Student: The target is 7-cyano-7-deazaguanine synthase from Halobacteria: MPESVLLLSGGLDSATLAYTHRPDLTVTVDYGQCCADAEIQASAQIADQLNLEHEVIEVDCENLGAGTMAGQQETDLGDAPEWWPYRNQLVVTLVAMKVVRRGADRLLVGAVADDQSHADGEAEFFELMDSLLSFQEGDLGVVAPAIDRTTEEFVCEVNPPESLLGWTHSCTASNTACGECRSCKKRQRVLTRVY

The starting design is an 83-residue minibinder: MSKEKLEKALEVFEKALENVTPENVSGLMKAFEEYGGFENLELVDLIQILARYARDPDAVSEEKVKETLERIIEVLKELIEEA

How does it sit on the target?

Tutor: All structures and binding effects here are predictions, so experiments could show otherwise. The binder's M29, on helix 2, and A51 and A54, on helix 3, gather around target W167. Binder E33 hydrogen-bonds to target S163, while binder F38 and V44 meet target L191. Farther along, binder R52, R55 and D56 reach target Q41. This design is our first template, meaning the best so far, from which each variant is made.

Student: A51→Q would impair recognition of the target. True?

Tutor: True, predicted recognition is severely impaired. Binder A51 rests its methyl group against target W167, and with glutamine no reliable binding arrangement emerges. The likely reason is too little room for a longer side chain. The template keeps alanine.

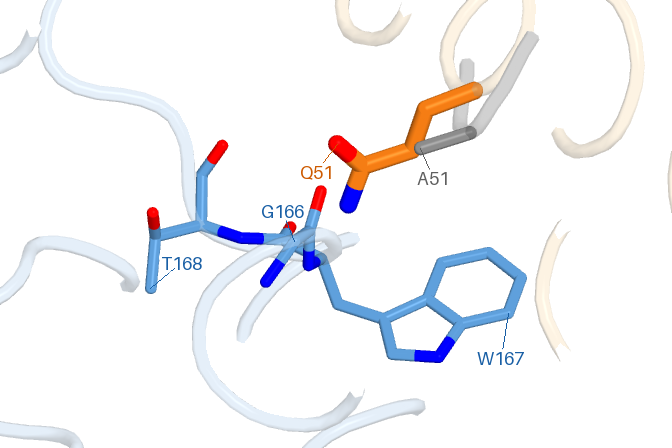
A51→Q beside target G166, W167 and T168, with the old side chain gray, the new one orange and target residues blue. In every panel, a dashed line is a polar contact in that particular model; the discussion ignores those that don't recur across predictions.

Student: Is the A51→I/D56→N variant worth synthesizing if my goal is higher predicted affinity?

Tutor: No, it is predicted to bind far worse, and its placement is uncertain. Isoleucine is hydrophobic, but its branched bulk may crowd target W167. Asparagine removes the charge from binder D56, a loop residue hydrogen-bonded to target Q41. Their effects cannot be separated, and neither is kept.

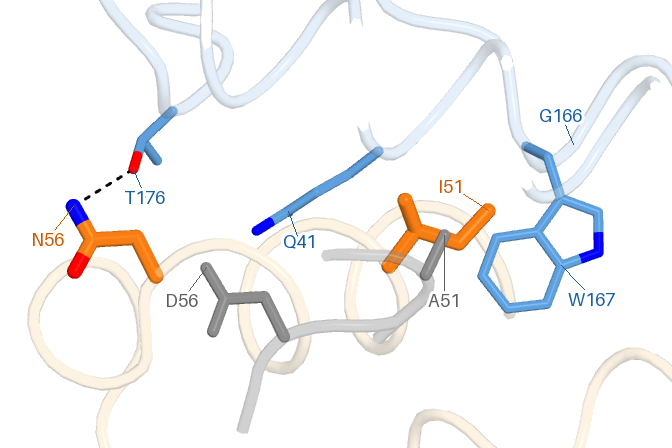
A51→I/D56→N with target Q41, G166, W167 and T176.

Student: Would I47→Q tighten or loosen the grip on the target?

Tutor: Tighten it, by prediction. Binder I47, on helix 3, has no lasting contact, whereas glutamine lies against target G166 and hydrogen-bonds to its backbone. That bond plausibly outweighs losses elsewhere, including the one between binder V44's backbone and target R187. Q47 joins the template.

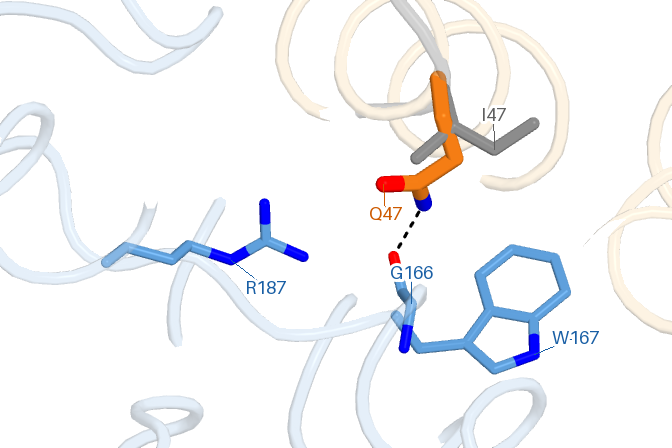
I47→Q with target G166, W167 and R187.

Student: Should A54→V go into the affinity-maturation round?

Tutor: No; it is predicted to undermine binding, so A54 stays. Both side chains touch target W167, so the contacts leave the loss unexplained. Valine's branching may fit less comfortably against the ring or within helix 3.

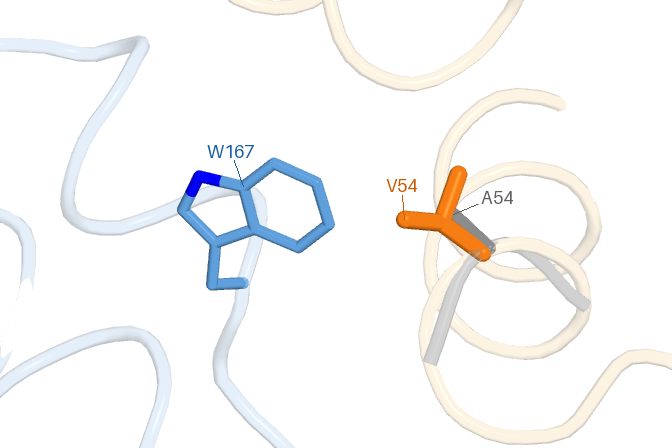
A54→V beside target W167.

Student: L41→A would impair recognition. True?

Tutor: Not true; recognition is expected to improve. Binder L41, in the loop before helix 3, touches target Q188 and T192, while alanine reaches only Q188. Binder V44 gains contact with target L191, suggesting that a smaller neighbor lets it settle closer. A41 is carried forward.

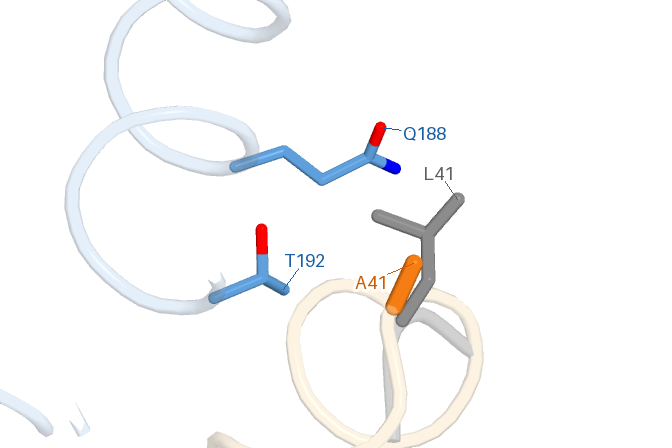
L41→A with target Q188 and T192.

Student: Is V44→D worth synthesizing, judging by its predicted affinity?

Tutor: No, it is expected to bind much worse. Binder V44, on helix 3, makes a hydrophobic contact with target L191, and the variant has no dependable placement. Burying a carboxylate against leucine would likely strip away its water with little in return. Valine stays.

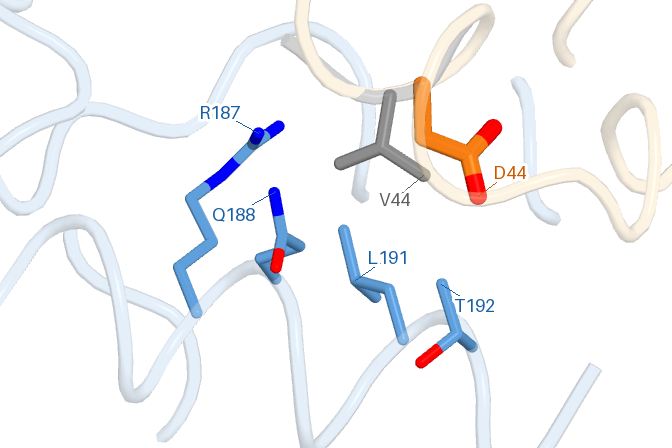
V44→D, overlaid on the template's pose, with target R187, Q188, L191 and T192.

Student: Would D45→H/A51→W tighten or loosen the grip?

Tutor: Loosen it greatly, in the model, leaving no clear docking position. Binder D45, on helix 3, hydrogen-bonds to target Q188, which histidine might disturb. Tryptophan probably overfills the space beside target W167, though the pair prevents assigning blame. Neither is adopted.

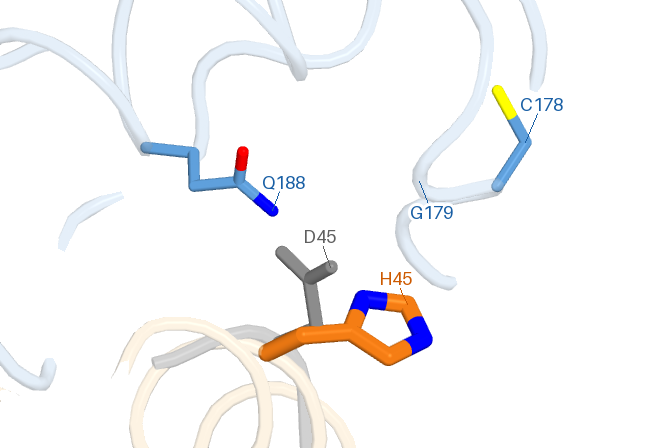
D45→H, overlaid on the template's pose, with target C178, G179 and Q188.

Student: Should F38→L/A51→K go into affinity maturation?

Tutor: No; predicted binding falls sharply, and the complex is poorly defined. In the template, loop residue F38 spreads across target E162, L165, G166, L191 and Y195. Leucine offers less surface, while lysine puts a long, charged chain where binder A51 meets target W167. Either could hurt.

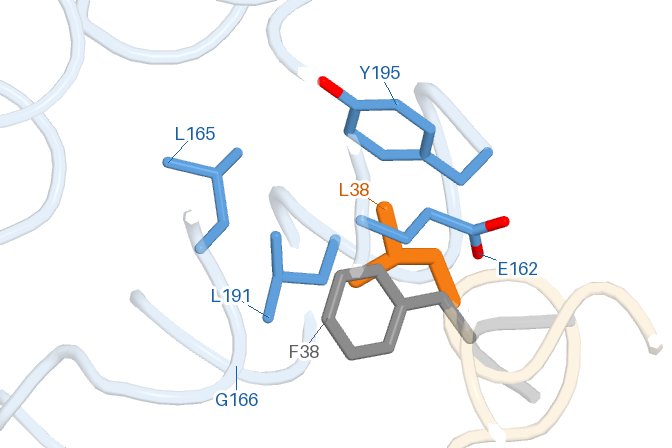
F38→L, overlaid on the template's pose, with target E162, L165, G166, L191 and Y195.

Student: M29→L/E33→Q would impair recognition. True?

Tutor: True, computed recognition is far poorer, so the template stands. Binder M29 lies against target G166 and W167, and binder E33 hydrogen-bonds to target S163. Branched leucine may fail to follow methionine's flexible path, and glutamine removes a charge. Without a trustworthy structure, the cause stays open.

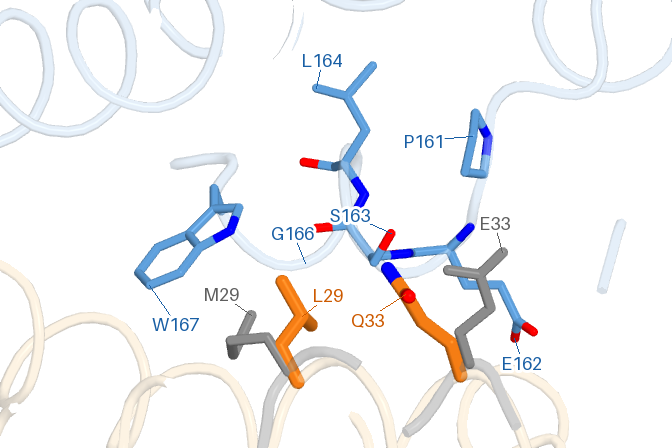
M29→L/E33→Q, overlaid on the template's pose, with target E162, S163, G166 and W167.

Student: Is F38→L alone worth synthesizing?

Tutor: No, it is expected to bind far worse. Leucine still reaches target E162 and L191 but loses L165, G166 and Y195, along with the binder backbone's hydrogen bond to E162. The broad aromatic ring seems necessary to cover this patch, and F38 remains.

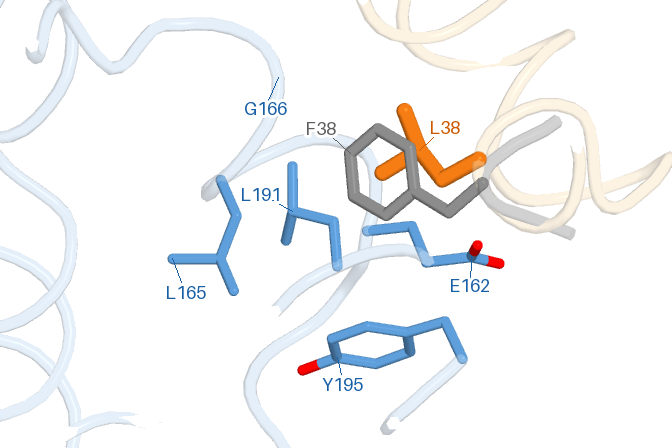
F38→L with target E162, L165, G166, L191 and Y195.

Student: Would E39→S/R52→D tighten or loosen the grip?

Tutor: Tighten it, according to the prediction. Binder loop position 39 only grazes target Y195 with either residue. On helix 3, R52 hydrogen-bonds to target Q41, T176 and the N175 backbone; aspartate stays against T176 and bonds to the A177 backbone instead. Binder Q48 also gains a bond to the target's T168 backbone, and binder S26 reaches target W167. A short acceptor may suit this target loop, but the credit belongs to the pair, and both enter the template.

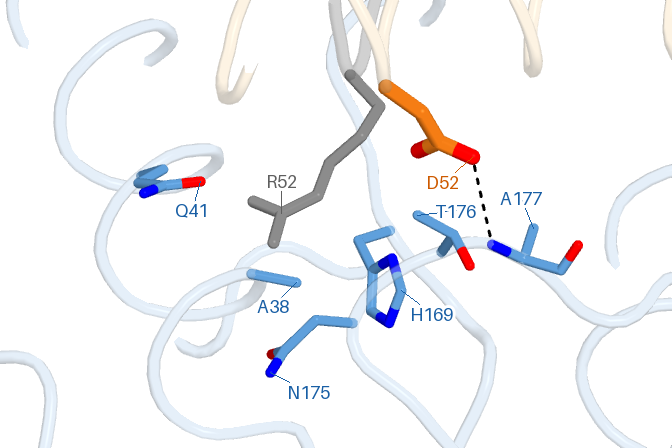
R52→D with target Q41, N175, T176 and A177.

Student: Should G37→L go into the maturation round?

Tutor: Yes; it boosts predicted binding greatly and joins the template. Binder G37, in a loop, hydrogen-bonds through its backbone to target E162, yet leucine makes no persistent contact, so local contacts don't explain the gain. Elsewhere, binder Q47 gains a hydrogen bond to target R187, and binder D56 settles against target Q41. Replacing flexible glycine may steady the loop.

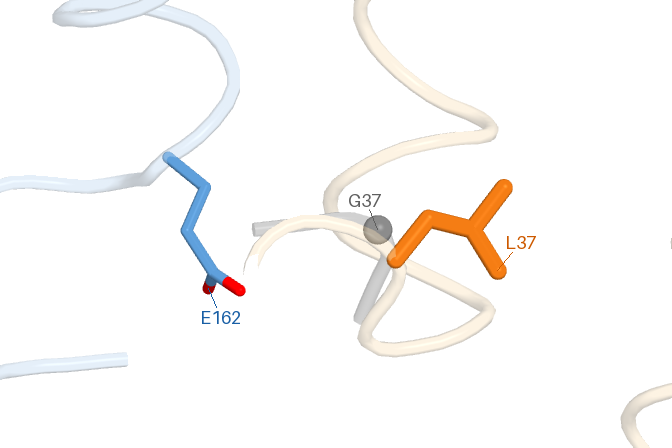
G37→L near target E162.

Student: M29→Y would impair recognition. True?

Tutor: True, and the predicted loss is large. Tyrosine keeps target W167 and adds G166, but binder A51 loses touch with W167, and binder D56 no longer rests against target Q41. The rigid ring may prop helix 3 away from the surface. M29 is retained.

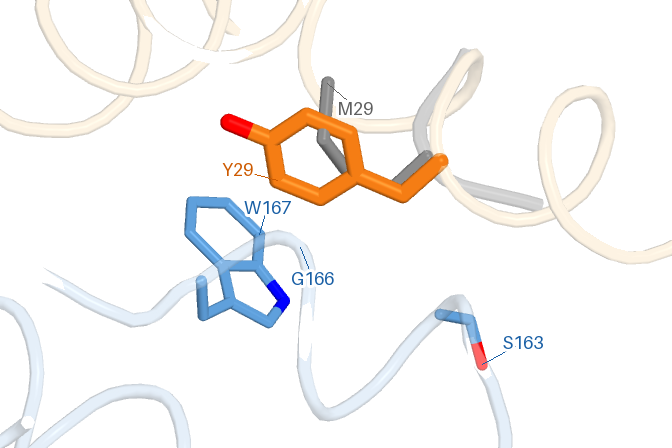
M29→Y with target S163, G166 and W167.

Student: Is D45→N worth synthesizing if I want a gain in predicted affinity?

Tutor: Probably not; computed binding looks unchanged, so D45 stays. Asparagine still touches target Q188 but loses the hydrogen bond. Binder A41's backbone gains one to that same residue, which may compensate.

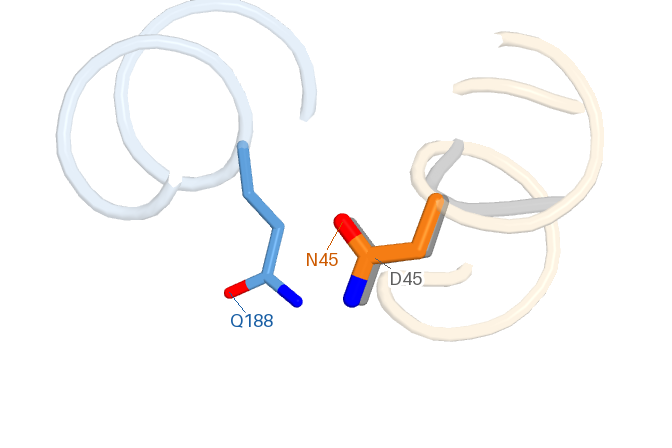
D45→N beside target Q188.

Student: Would D52→Q tighten or loosen the grip?

Tutor: Loosen it, as modelled. Glutamine trades aspartate's contacts with target T176 and A177 for a hydrogen bond to the N175 backbone, and binder Q48 loses its bond to target R187. Like arginine, it may be too long to engage A177. The template keeps D52.

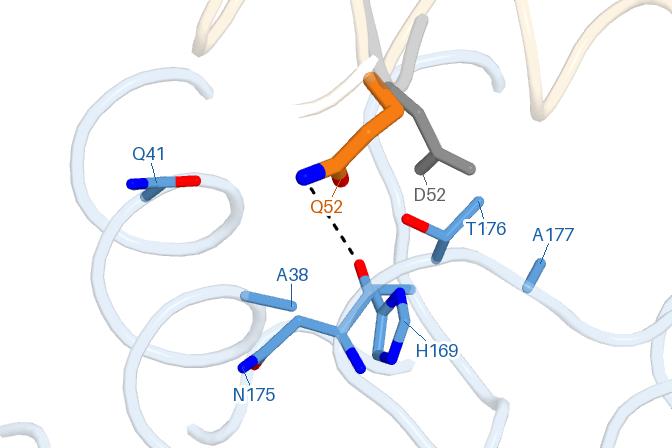
D52→Q with target N175, T176 and A177.

Student: Should E33→N/Q48→Y go into affinity maturation?

Tutor: No; the pair is expected to weaken binding. The shorter asparagine bonds to the target's E162 backbone but loses P161 and the hydrogen bonds to S163. On helix 3, tyrosine reaches target H169 and C184 and bonds to the S170 and C171 backbones, while giving up glutamine's bond to R187. Binder A51 also parts from target W167. The new contacts apparently fail to repay the old, though neither substitution is isolated.

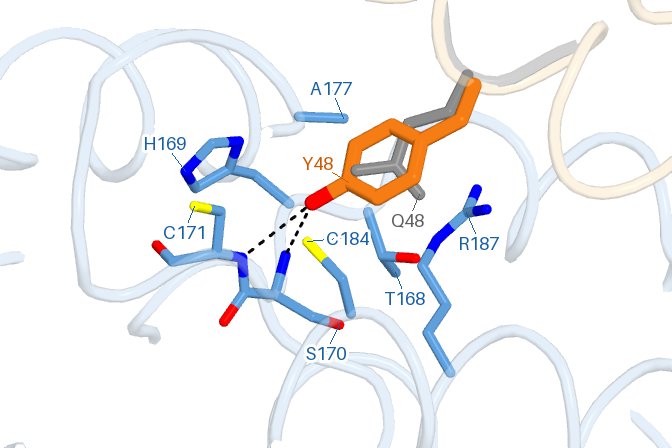
Q48→Y with target H169, S170, C171, A177, C184 and R187.

Student: R55→L would impair recognition. True?

Tutor: Not true; predicted recognition stays steady. At the end of helix 3, leucine keeps arginine's contacts with target Q41, A42 and W167 and adds Q45, but loses the hydrogen bond to W167's backbone. Packing may matter more than charge here. With no clear gain, R55 remains.

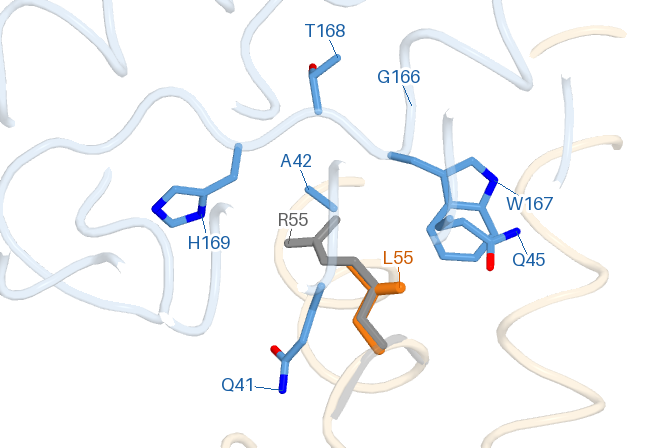
R55→L with target Q41, A42, Q45 and W167.

Student: Is E33→Q/D56→M worth synthesizing?

Tutor: Probably not; computed binding is about the same, and the template stands. Glutamine preserves the hydrogen bonds to target S163, adds one to E162's backbone and removes a negative charge near that acidic residue. Methionine loses aspartate's bond to target Q41 but lies against target D37, A38, Q41 and N175. The effects could be small or could cancel. This hints that leucine is the problem in M29→L/E33→Q, although that variant has a different template.

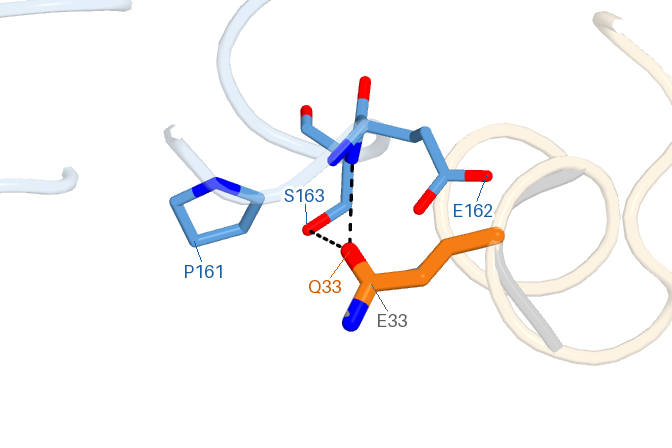
E33→Q with target P161, E162 and S163.

Student: Which design comes out best overall?

Tutor: The one carrying G37→L/E39→S/L41→A/I47→Q/R52→D. It is predicted to bind far better than the start, with a confidently modelled interface.

Its sequence is: MSKEKLEKALEVFEKALENVTPENVSGLMKAFEEYGLFSNAELVDLQQILADYARDPDAVSEEKVKETLERIIEVLKELIEEA

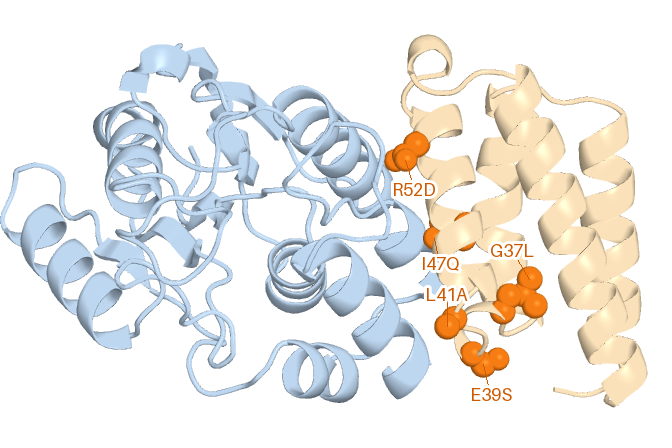
The final complex, with the target pale blue, the binder pale orange and side chains that differ from the start as orange spheres.

Student: So what does this target want from a binder?

Tutor: The predictions favor a close fit around target W167, made of flexible methionine at binder position 29 and alanines at 51 and 54. Around target L191, they favor the binder's aromatic F38 and hydrophobic V44, with a small residue nearby at 41.

Polar side chains seem to need a suitable reach: binder Q47 to target G166 and R187, binder Q48 to R187, binder D52 to the target's A177 backbone, and glutamate, or perhaps glutamine, at binder 33 to target S163. In the binder's loop, leucine is strongly preferred over glycine at 37, while positions 45 and 55 on helix 3 tolerate asparagine and leucine, respectively.

On the binder, the predictions argue against enlarging 51 or 54, putting tyrosine at 29, shrinking 38 to leucine or placing an acid at 44.